# Minibinder design review: Extensin family protein

The target is an Extensin family protein from Klebsiella.

Target sequence: MADSGGECPLQNVVRVRDFGAVKLSSSFLASCPLALSSALYLQQQAKPLTRRMLGQELRQVDHFGSYACRNIYHRQNARRSEHATAEALDISGFRLADGRRISVLKGWPDAQYHPWLQALLTGGCGYYGNALGPDYNAAHANHFHLGMRGQGFCF

Starting binder sequence: MDPMTDEEILLYARAELPNGSESEIAEEAARIREAENNLDRSGIATIEVLGERITLERVRPEDQ

In silico complex, binder last:
């Protein structure tokens, strides 16, 4: 759900309900570049990596959304700006065709899923301006931040 | 926010078609531009990325 009041009015954003066969835990608001980068990332990286590394089709991406106008912490203004303009997506987890649900929070430290989650995060570098995960800082322990701003900065 | 530049659209078309001819890439770029125009005209566009059709709905202030 978009928070459109106050300091962060939305301009020229679209609602994305799914990426074809890859579903979403909910629709989200995105700038057009974010929507296109996410579509390419899922089709060219996330789905092939999931097939190759886990033998499964990726069925769903779980996420905390892209649009947020509030500031919970004293922090990184650039990333807050990306969410205030719907230019970043926070992915919290994935669901596989066999029914498994792997969250970033639990999967990142798990020896079975860490290599796959690391590959997913690293693969974002070619599609987004920045891709930040749990090793970047504690605030990212439960999600990947995939933002449009920057020059392919990944941690 | 401003419309995507021709450079941005071409970047996405090349990424979608890494083995595409220049003609195929130009056609894909034109389809992306047309989808952006359809969003502006009617509030809805469909794009196709690697065989997956994705529907985009423009969000306007009065629709929030």
């Amino acid at each position: 759900m978009a928070d459109s009041g106050g300091e962060c009015p939305l301009q020229n954003v679209v609602r994305v309900r799914d990426f074809g066969a890859v579903k979403l835990s909910s629709s989200f608001l995105a700038s057009c570049p974010l929507a296109l980068s996410s579509a390419l990332y899922l089709q060219q990286q996330a789905k092939p990596l999931t097939r190759r590394m886990l033998g499964q089709e990726l069925r769903q991406v779980d996420h905390f959304g892209s649009y947020a106008c509030r500031n919970i912490y004293h922090r990184q203004n650039a990333r807050r700006s990306e969410h205030a303009t719907a230019e970043a997506l926070d992915i919290s987890g994935f669901r596989l065709a066999d029914g498994r649900r792997i969250s970033v929070l639990k999967g990142w430290p798990d020896a079975q899923y860490h290599p796959w989650l690391q590959a997913l995060l690293t693969g974002g570098c070619g599609y987004y301006g920045n891709a930040l995960g749990p090793d970047y800082n504690a605030a990212h322990a439960n999600h990947f931040h995939l933002g449009m701003r920057g020059q392919g900065f990944c941690f | 926010m401003d419309p995507m530049t021709d450079e941005e659209i071409l970047l996405y078309a090349r990424a979608e078609l890494p083995n595409g001819s220049e003609s195929e890439i130009a056609e894909e770029a034109a389809r992306i531009r047309e989808a952006e125009n359809n969003l502006d005209r009617s509030g809805i566009a469909t794009i196709e990325v690697l065989g997956e059709r994705i529907t985009l709905e423009r969000v306007r202030p009065e629709d929030q």

Every structure and binding outcome here comes from computation, and nothing has been measured.

## The binder's second strand and N-terminal loop

Round 1 changes the binder's P to Y at position 18 and E to T at position 52, and the predicted effect on binding is strongly detrimental. The variant cannot be placed reliably. Binder P18 only grazes target Q44, but E52 forms a salt bridge with target K47 and a hydrogen bond to the A21 backbone. Short, neutral threonine cannot supply that salt bridge, though either mutation could be responsible.

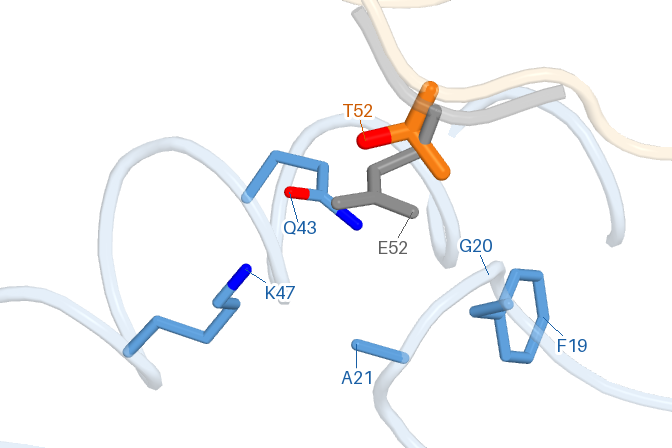
E to T at position 52 beside target A21, Q43 and K47, with the old side chain gray, the new one orange and target residues blue. Throughout, dashed lines are the polar contacts of just the one model drawn; only those that persist from model to model count as bonds in the text.

Introduced into the starting design in round 2, P to A at position 3 and E to I at position 36 produce a predicted gain in binding. Neither original residue touches the target consistently. Now A3 rests against target N12 and C32, while I36, in the second helix, and binder M4 also reach C32. A nonpolar cluster around this cysteine plausibly helps, and both mutations enter the incumbent.

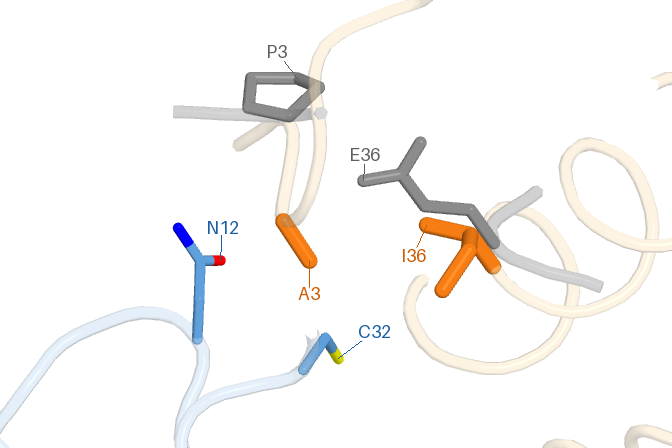
P to A at position 3 and E to I at position 36, with target N12 and C32.

In round 3, M to L at position 4 and Y to T at position 12 are expected to weaken the complex greatly. No dependable pose emerges. In the incumbent, M4 covers target C32, P33 and L36, while Y12 lies along target P33, L36, S37 and L40. Threonine is probably too small to replace the ring, and branched leucine may fit differently from methionine.

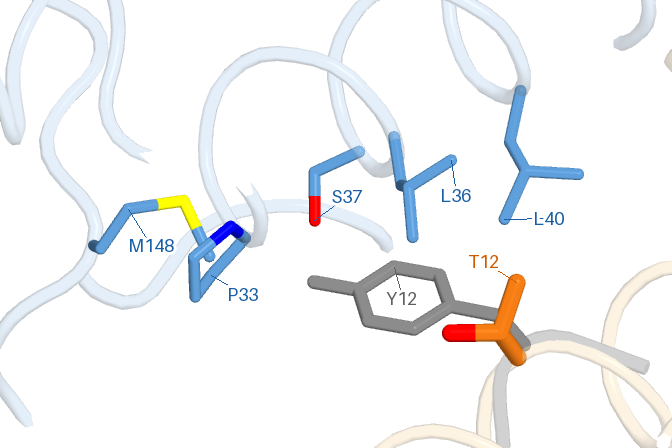
Y to T at position 12, with target P33, L36, S37 and L40.

Round 4 tries M to L at position 1 and A to I at position 3, with a strongly unfavorable predicted effect. Binder I3 meets target N12 and C32 just as alanine does, and position 1 remains marginal. The second strand even gains backbone hydrogen bonds to target R17 and G20, so the contacts do not explain the loss.

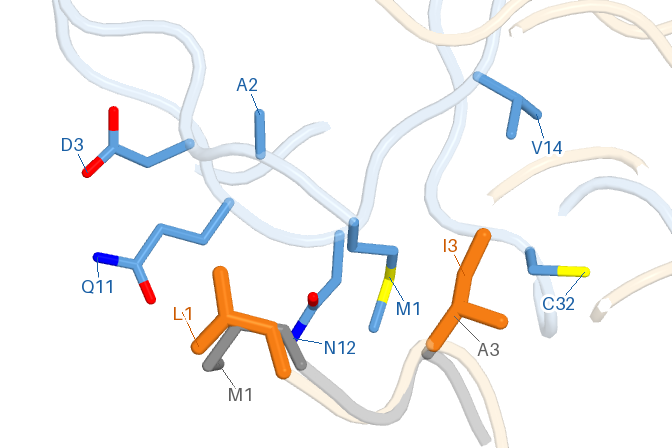
M to L at position 1 and A to I at position 3, with target Q11, N12 and C32.

## Contacts around target V14 and L36

In round 5, L to V at position 56 and E to A at position 57 produce a large predicted loss in binding. The binder's placement becomes uncertain. Incumbent L56 leans on target V14, and E57 pairs its backbone with target R15 while forming a salt bridge with R17. Both replacements are shorter, which may leave this strand with too little side-chain support.

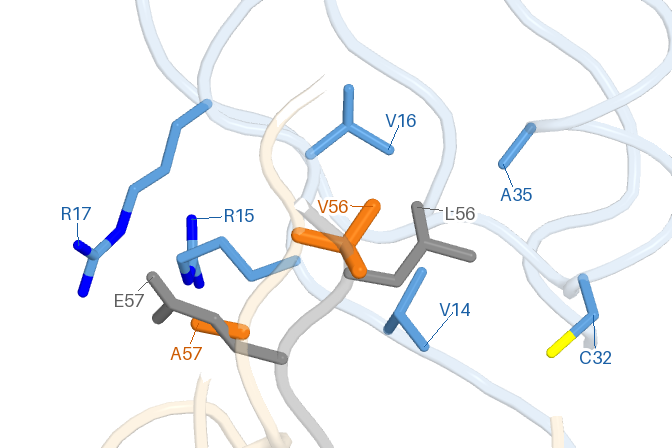
L to V at position 56 and E to A at position 57, with target V14, R15 and R17.

Round 6 brings I to M at position 32 and V to I at position 59, which are expected to weaken the complex. Binder position 32 loses its faint touch on target L36. Position 59 trades target L29 for L10, V13 and V14, an exchange that does not obviously account for the decline.

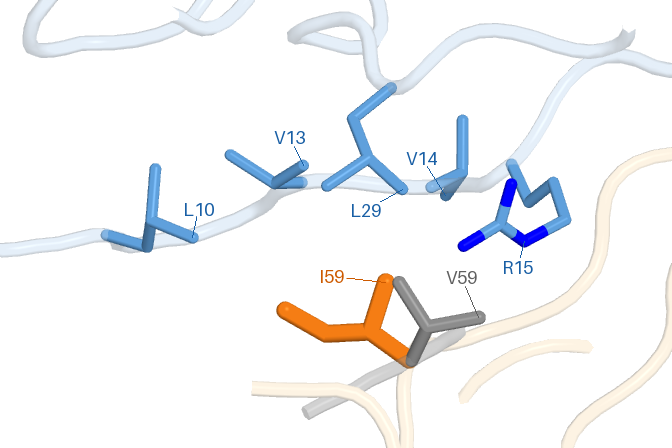
V to I at position 59, with target L10, V13, V14 and L29.

For round 7, P to L at position 18 and L to K at position 39, the predicted effect is severely detrimental. The model finds no convincing arrangement. Binder L39 normally sits against target V14, where a charged lysine would be a poor partner. Losing P18 may also matter, since proline restricts the shape of its loop.

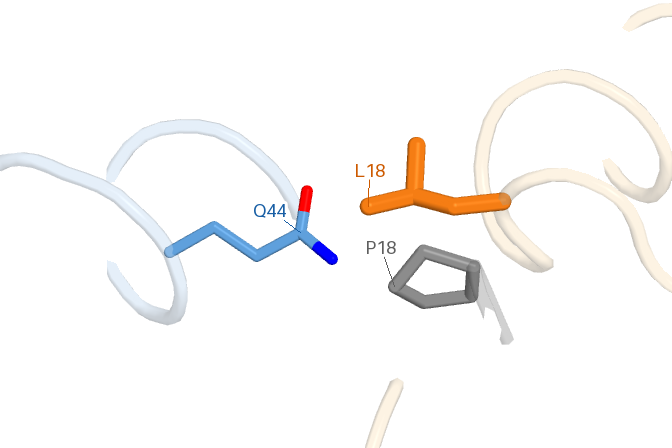
P to L at position 18, with target Q44.

Introduced in round 8, M to F at position 4 and V to M at position 49 produce a steep predicted loss. There is no trustworthy pose to inspect. Incumbent V49, in the first strand, nestles against target A39, L40 and Q43. A longer methionine could crowd that site, as could a rigid ring beside target C32.

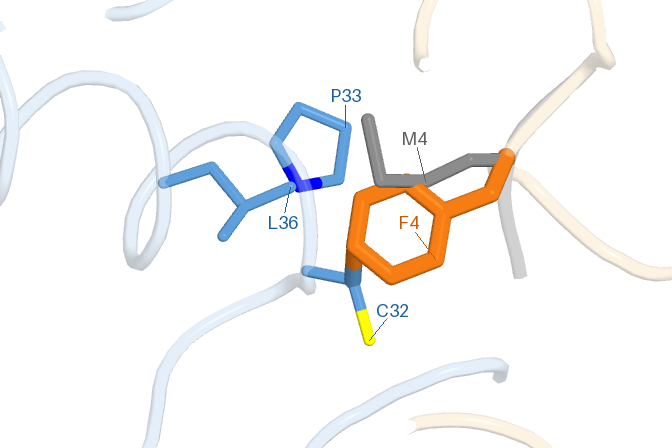
M to F at position 4, with target C32, P33 and L36.

## The binder's first helix and second strand

Round 9 pairs M to F at position 4 with Y to F at position 12, and is expected to weaken the complex. Both positions lose target P33, and binder A3 loses target C32. Without the hydroxyl, F12 gives up hydrogen bonds to target S37 and the P33 backbone but still covers L36 and L40. Since F4 permits a pose here, it probably does not explain round 8 alone.

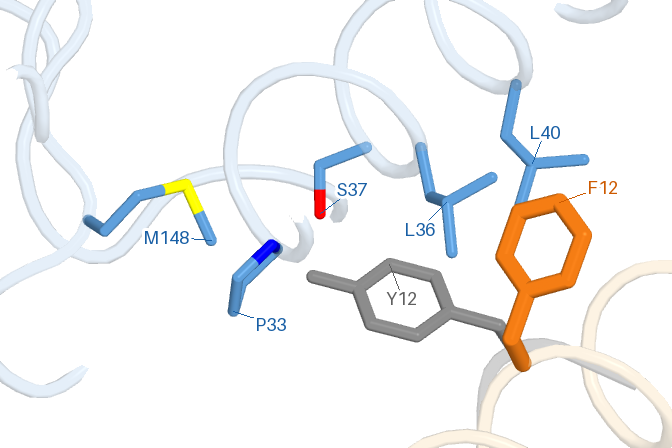
Y to F at position 12, with target P33, L36, S37 and L40.

In round 10, the predicted effect of E to N at position 52 and R to V at position 53 is strongly detrimental. Binder N52 keeps the hydrogen bond to target A21 and the contact with Q43, but loses the salt bridge to K47. Position 53 hardly engages the target either way. The missing charge pair is a possible cause, though it is not tested alone.

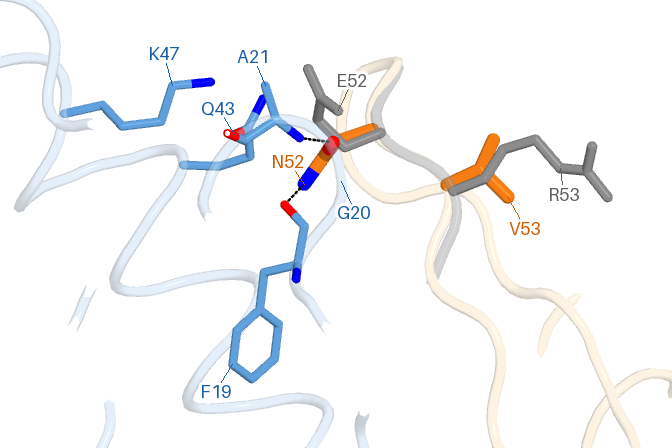
E to N at position 52 and R to V at position 53, with target G20, A21, Q43 and K47.

Round 11 introduces D to Y at position 2 and E to G at position 16, producing a predicted loss in binding. Binder Y2 settles against target N12, but A3 loses target C32, and G16 only brushes target L40 and Q44. Glycine removes the side chain that lay against L40 and may also loosen the first helix.

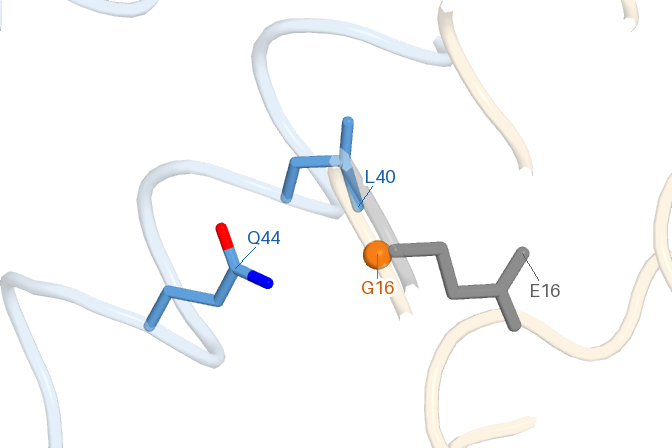
E to G at position 16, with target L40 and Q44.

In round 12, Y to F at position 12 and E to Y at position 57 are expected to strengthen the complex greatly. Binder Y57 keeps the backbone pairing with target R15 and replaces the R17 salt bridge with contact against both arginines, whose flat, charged ends suit an aromatic ring. F12 behaves as in round 9, and binder E52 loses its salt bridge to target K47. The contrast with round 9 points toward Y57, although neither mutation is tested alone. Both join the incumbent.

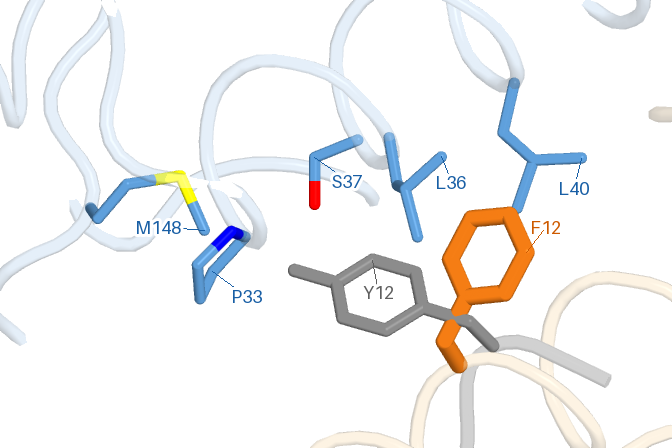
Y to F at position 12, with target P33, L36, S37 and L40.

Round 13 makes E to N at position 16 and E to R at position 52, with a very unfavorable predicted effect. The complex cannot be modelled with confidence. Incumbent E16 contacts target L40, and E52 contacts target G20, A21 and Q43. Arginine would bring bulk and positive charge near target K47, which may repel it.

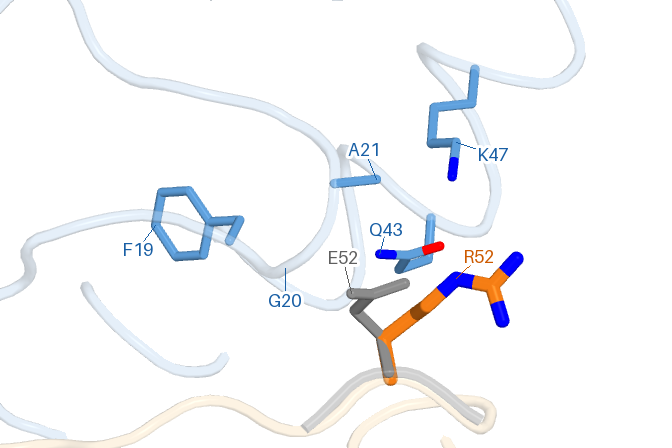
E to R at position 52, with target G20, A21, Q43 and K47.

## The target's strand edge and helix face

Introduced in round 14, Y to S at position 57 and Q to R at position 64 produce a large predicted loss. Binder S57 retains the backbone pairing and hydrogen-bonds to target R17, but no longer covers R15. Binder V59 also loses target R15, and position 64 lets go of target L10. New hydrogen bonds from binder T55 apparently cannot make up for the lost surface.

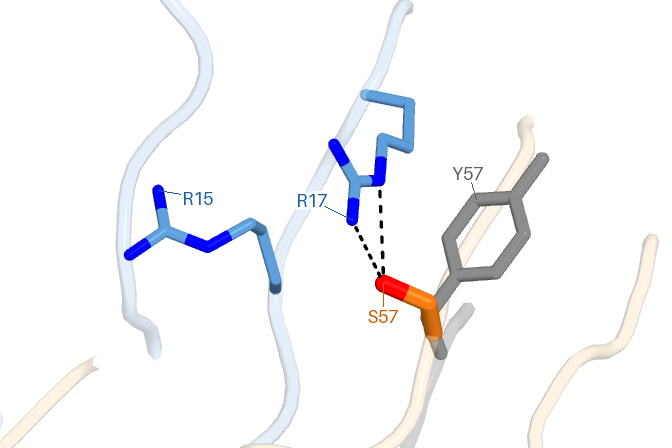
Y to S at position 57, with target R15 and R17.

In round 15, A to R at position 15 and L to V at position 39 are expected to weaken the complex considerably. The binder's new arginine reaches target G126 and Y127, and its backbone bonds to target Q44. The shorter V39, however, scarcely reaches target V14. That lost hydrophobic contact may outweigh the additions.

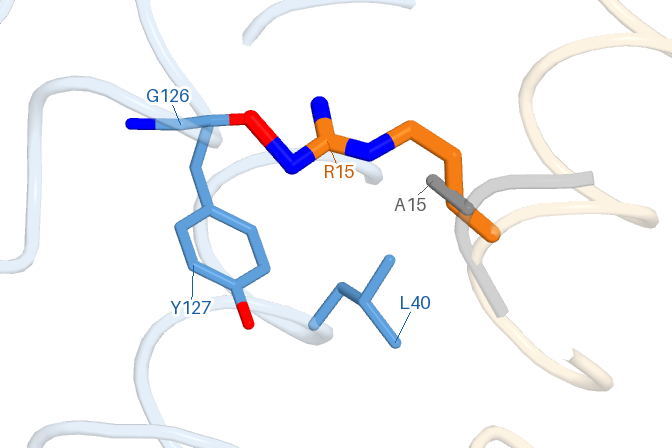
A to R at position 15, with target L40, G126 and Y127.

For round 16, L to F at position 39 and I to L at position 47, the predicted effect is strongly detrimental. No reliable pose is found. Incumbent L39 and I47 meet target V14 and L36, respectively. Both replacements stay hydrophobic, suggesting that shape matters at one or both sites.

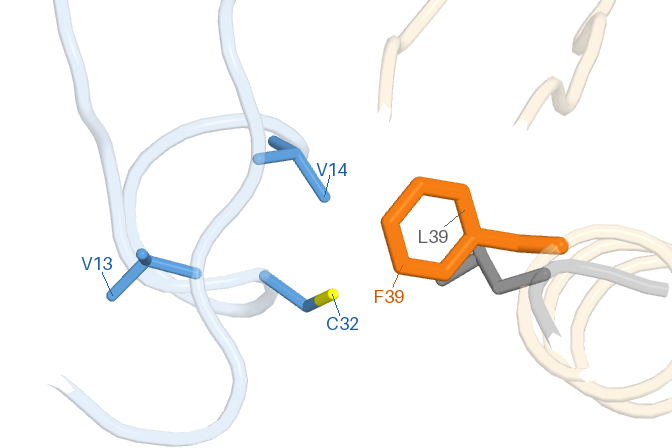
L to F at position 39, with target V13, V14 and C32.

Round 17 introduces D to K at position 2 and L to K at position 56, producing a sharp predicted loss. The binding geometry is left unresolved. Binder D2 is peripheral, near target N12, so the likelier cause is putting a charge where L56 meets nonpolar target V14, close to the positive R15 and R17.

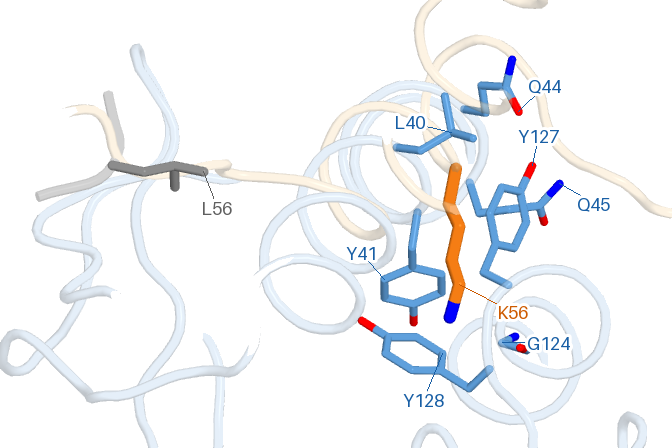
L to K at position 56, with the variant laid onto the earlier design's pose and target L40, Y41, Q44 and Y127 drawn.

In round 18, E to N at position 16 and E to N at position 52 are expected to weaken the complex. Binder N16 nearly loses target L40, while N52 keeps target Q43 and shifts its hydrogen bond from the A21 backbone to that of F19. This variant differs from round 13 only at position 52, so asparagine appears better tolerated there than arginine.

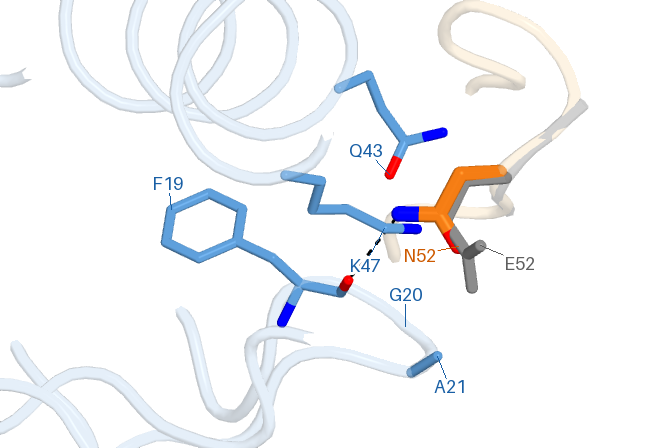
E to N at position 52, with target F19, A21, Q43 and K47.

Round 19 makes L to A at position 50 and V to S at position 59, and the predicted effect is favorable. Binder A50 gives up target L40 and Q44 but still touches Q43. S59 leaves target V14, R15 and L29 and forms a backbone hydrogen bond with V13. Further along, binder P61 meets target Q11 and Q64 reaches target L29. Smaller side chains may let the tail settle along the target, though their contributions cannot be separated. Both mutations are kept.

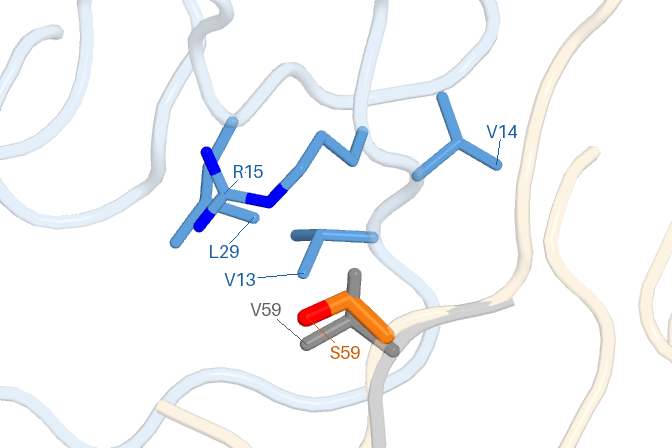
V to S at position 59, with target V13, V14, R15 and L29.

## The whole interface

The best design is the round 19 incumbent, which carries A3, F12, I36, A50, Y57 and S59. It has a confidently modelled interface and is predicted to bind far better than the start.

Final binder sequence: MDAMTDEEILLFARAELPNGSESEIAEEAARIREAINNLDRSGIATIEVAGERITLYRSRPEDQ

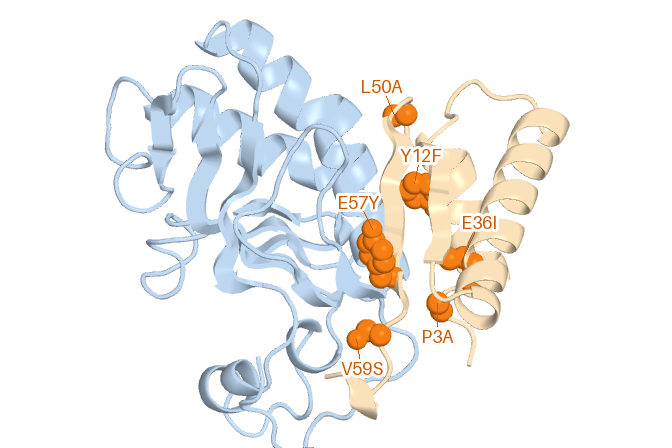
The whole final complex, with the target pale blue, the binder pale orange and side chains that differ from the start as orange spheres.

## What the target wants

The predictions favor a binder that covers the target's hydrophobic helix face and pairs with its neighboring strand. On the helix side, they favor binder A3 and M4 near target C32, a ring at position 12 over target L36 and L40, and compact, branched I47 and V49 against target L36, A39 and L40. The ring's hydroxyl appears dispensable. Binder E16 also covers target L40, and I36 arrives with a predicted gain, although it has no steady contact in the final model.

Along the strand, they favor leucines at binder positions 39 and 56 against target V14, tyrosine at 57 across target R15 and R17, and backbone hydrogen bonds from 57 and 59 to target R15 and V13. Glutamate is preferred at 52, between target A21, Q43 and K47, although its salt bridge comes and goes. Small residues suit binder positions 50 and 59 when introduced together.

The predictions disfavor charging or resizing the leucines at target V14, small side chains at binder positions 12 and 57, positive charge near target K47, and replacing binder M4, E16 or P18. Because every mutation is tested with a partner, these preferences are inferences, best supported where several variants agree.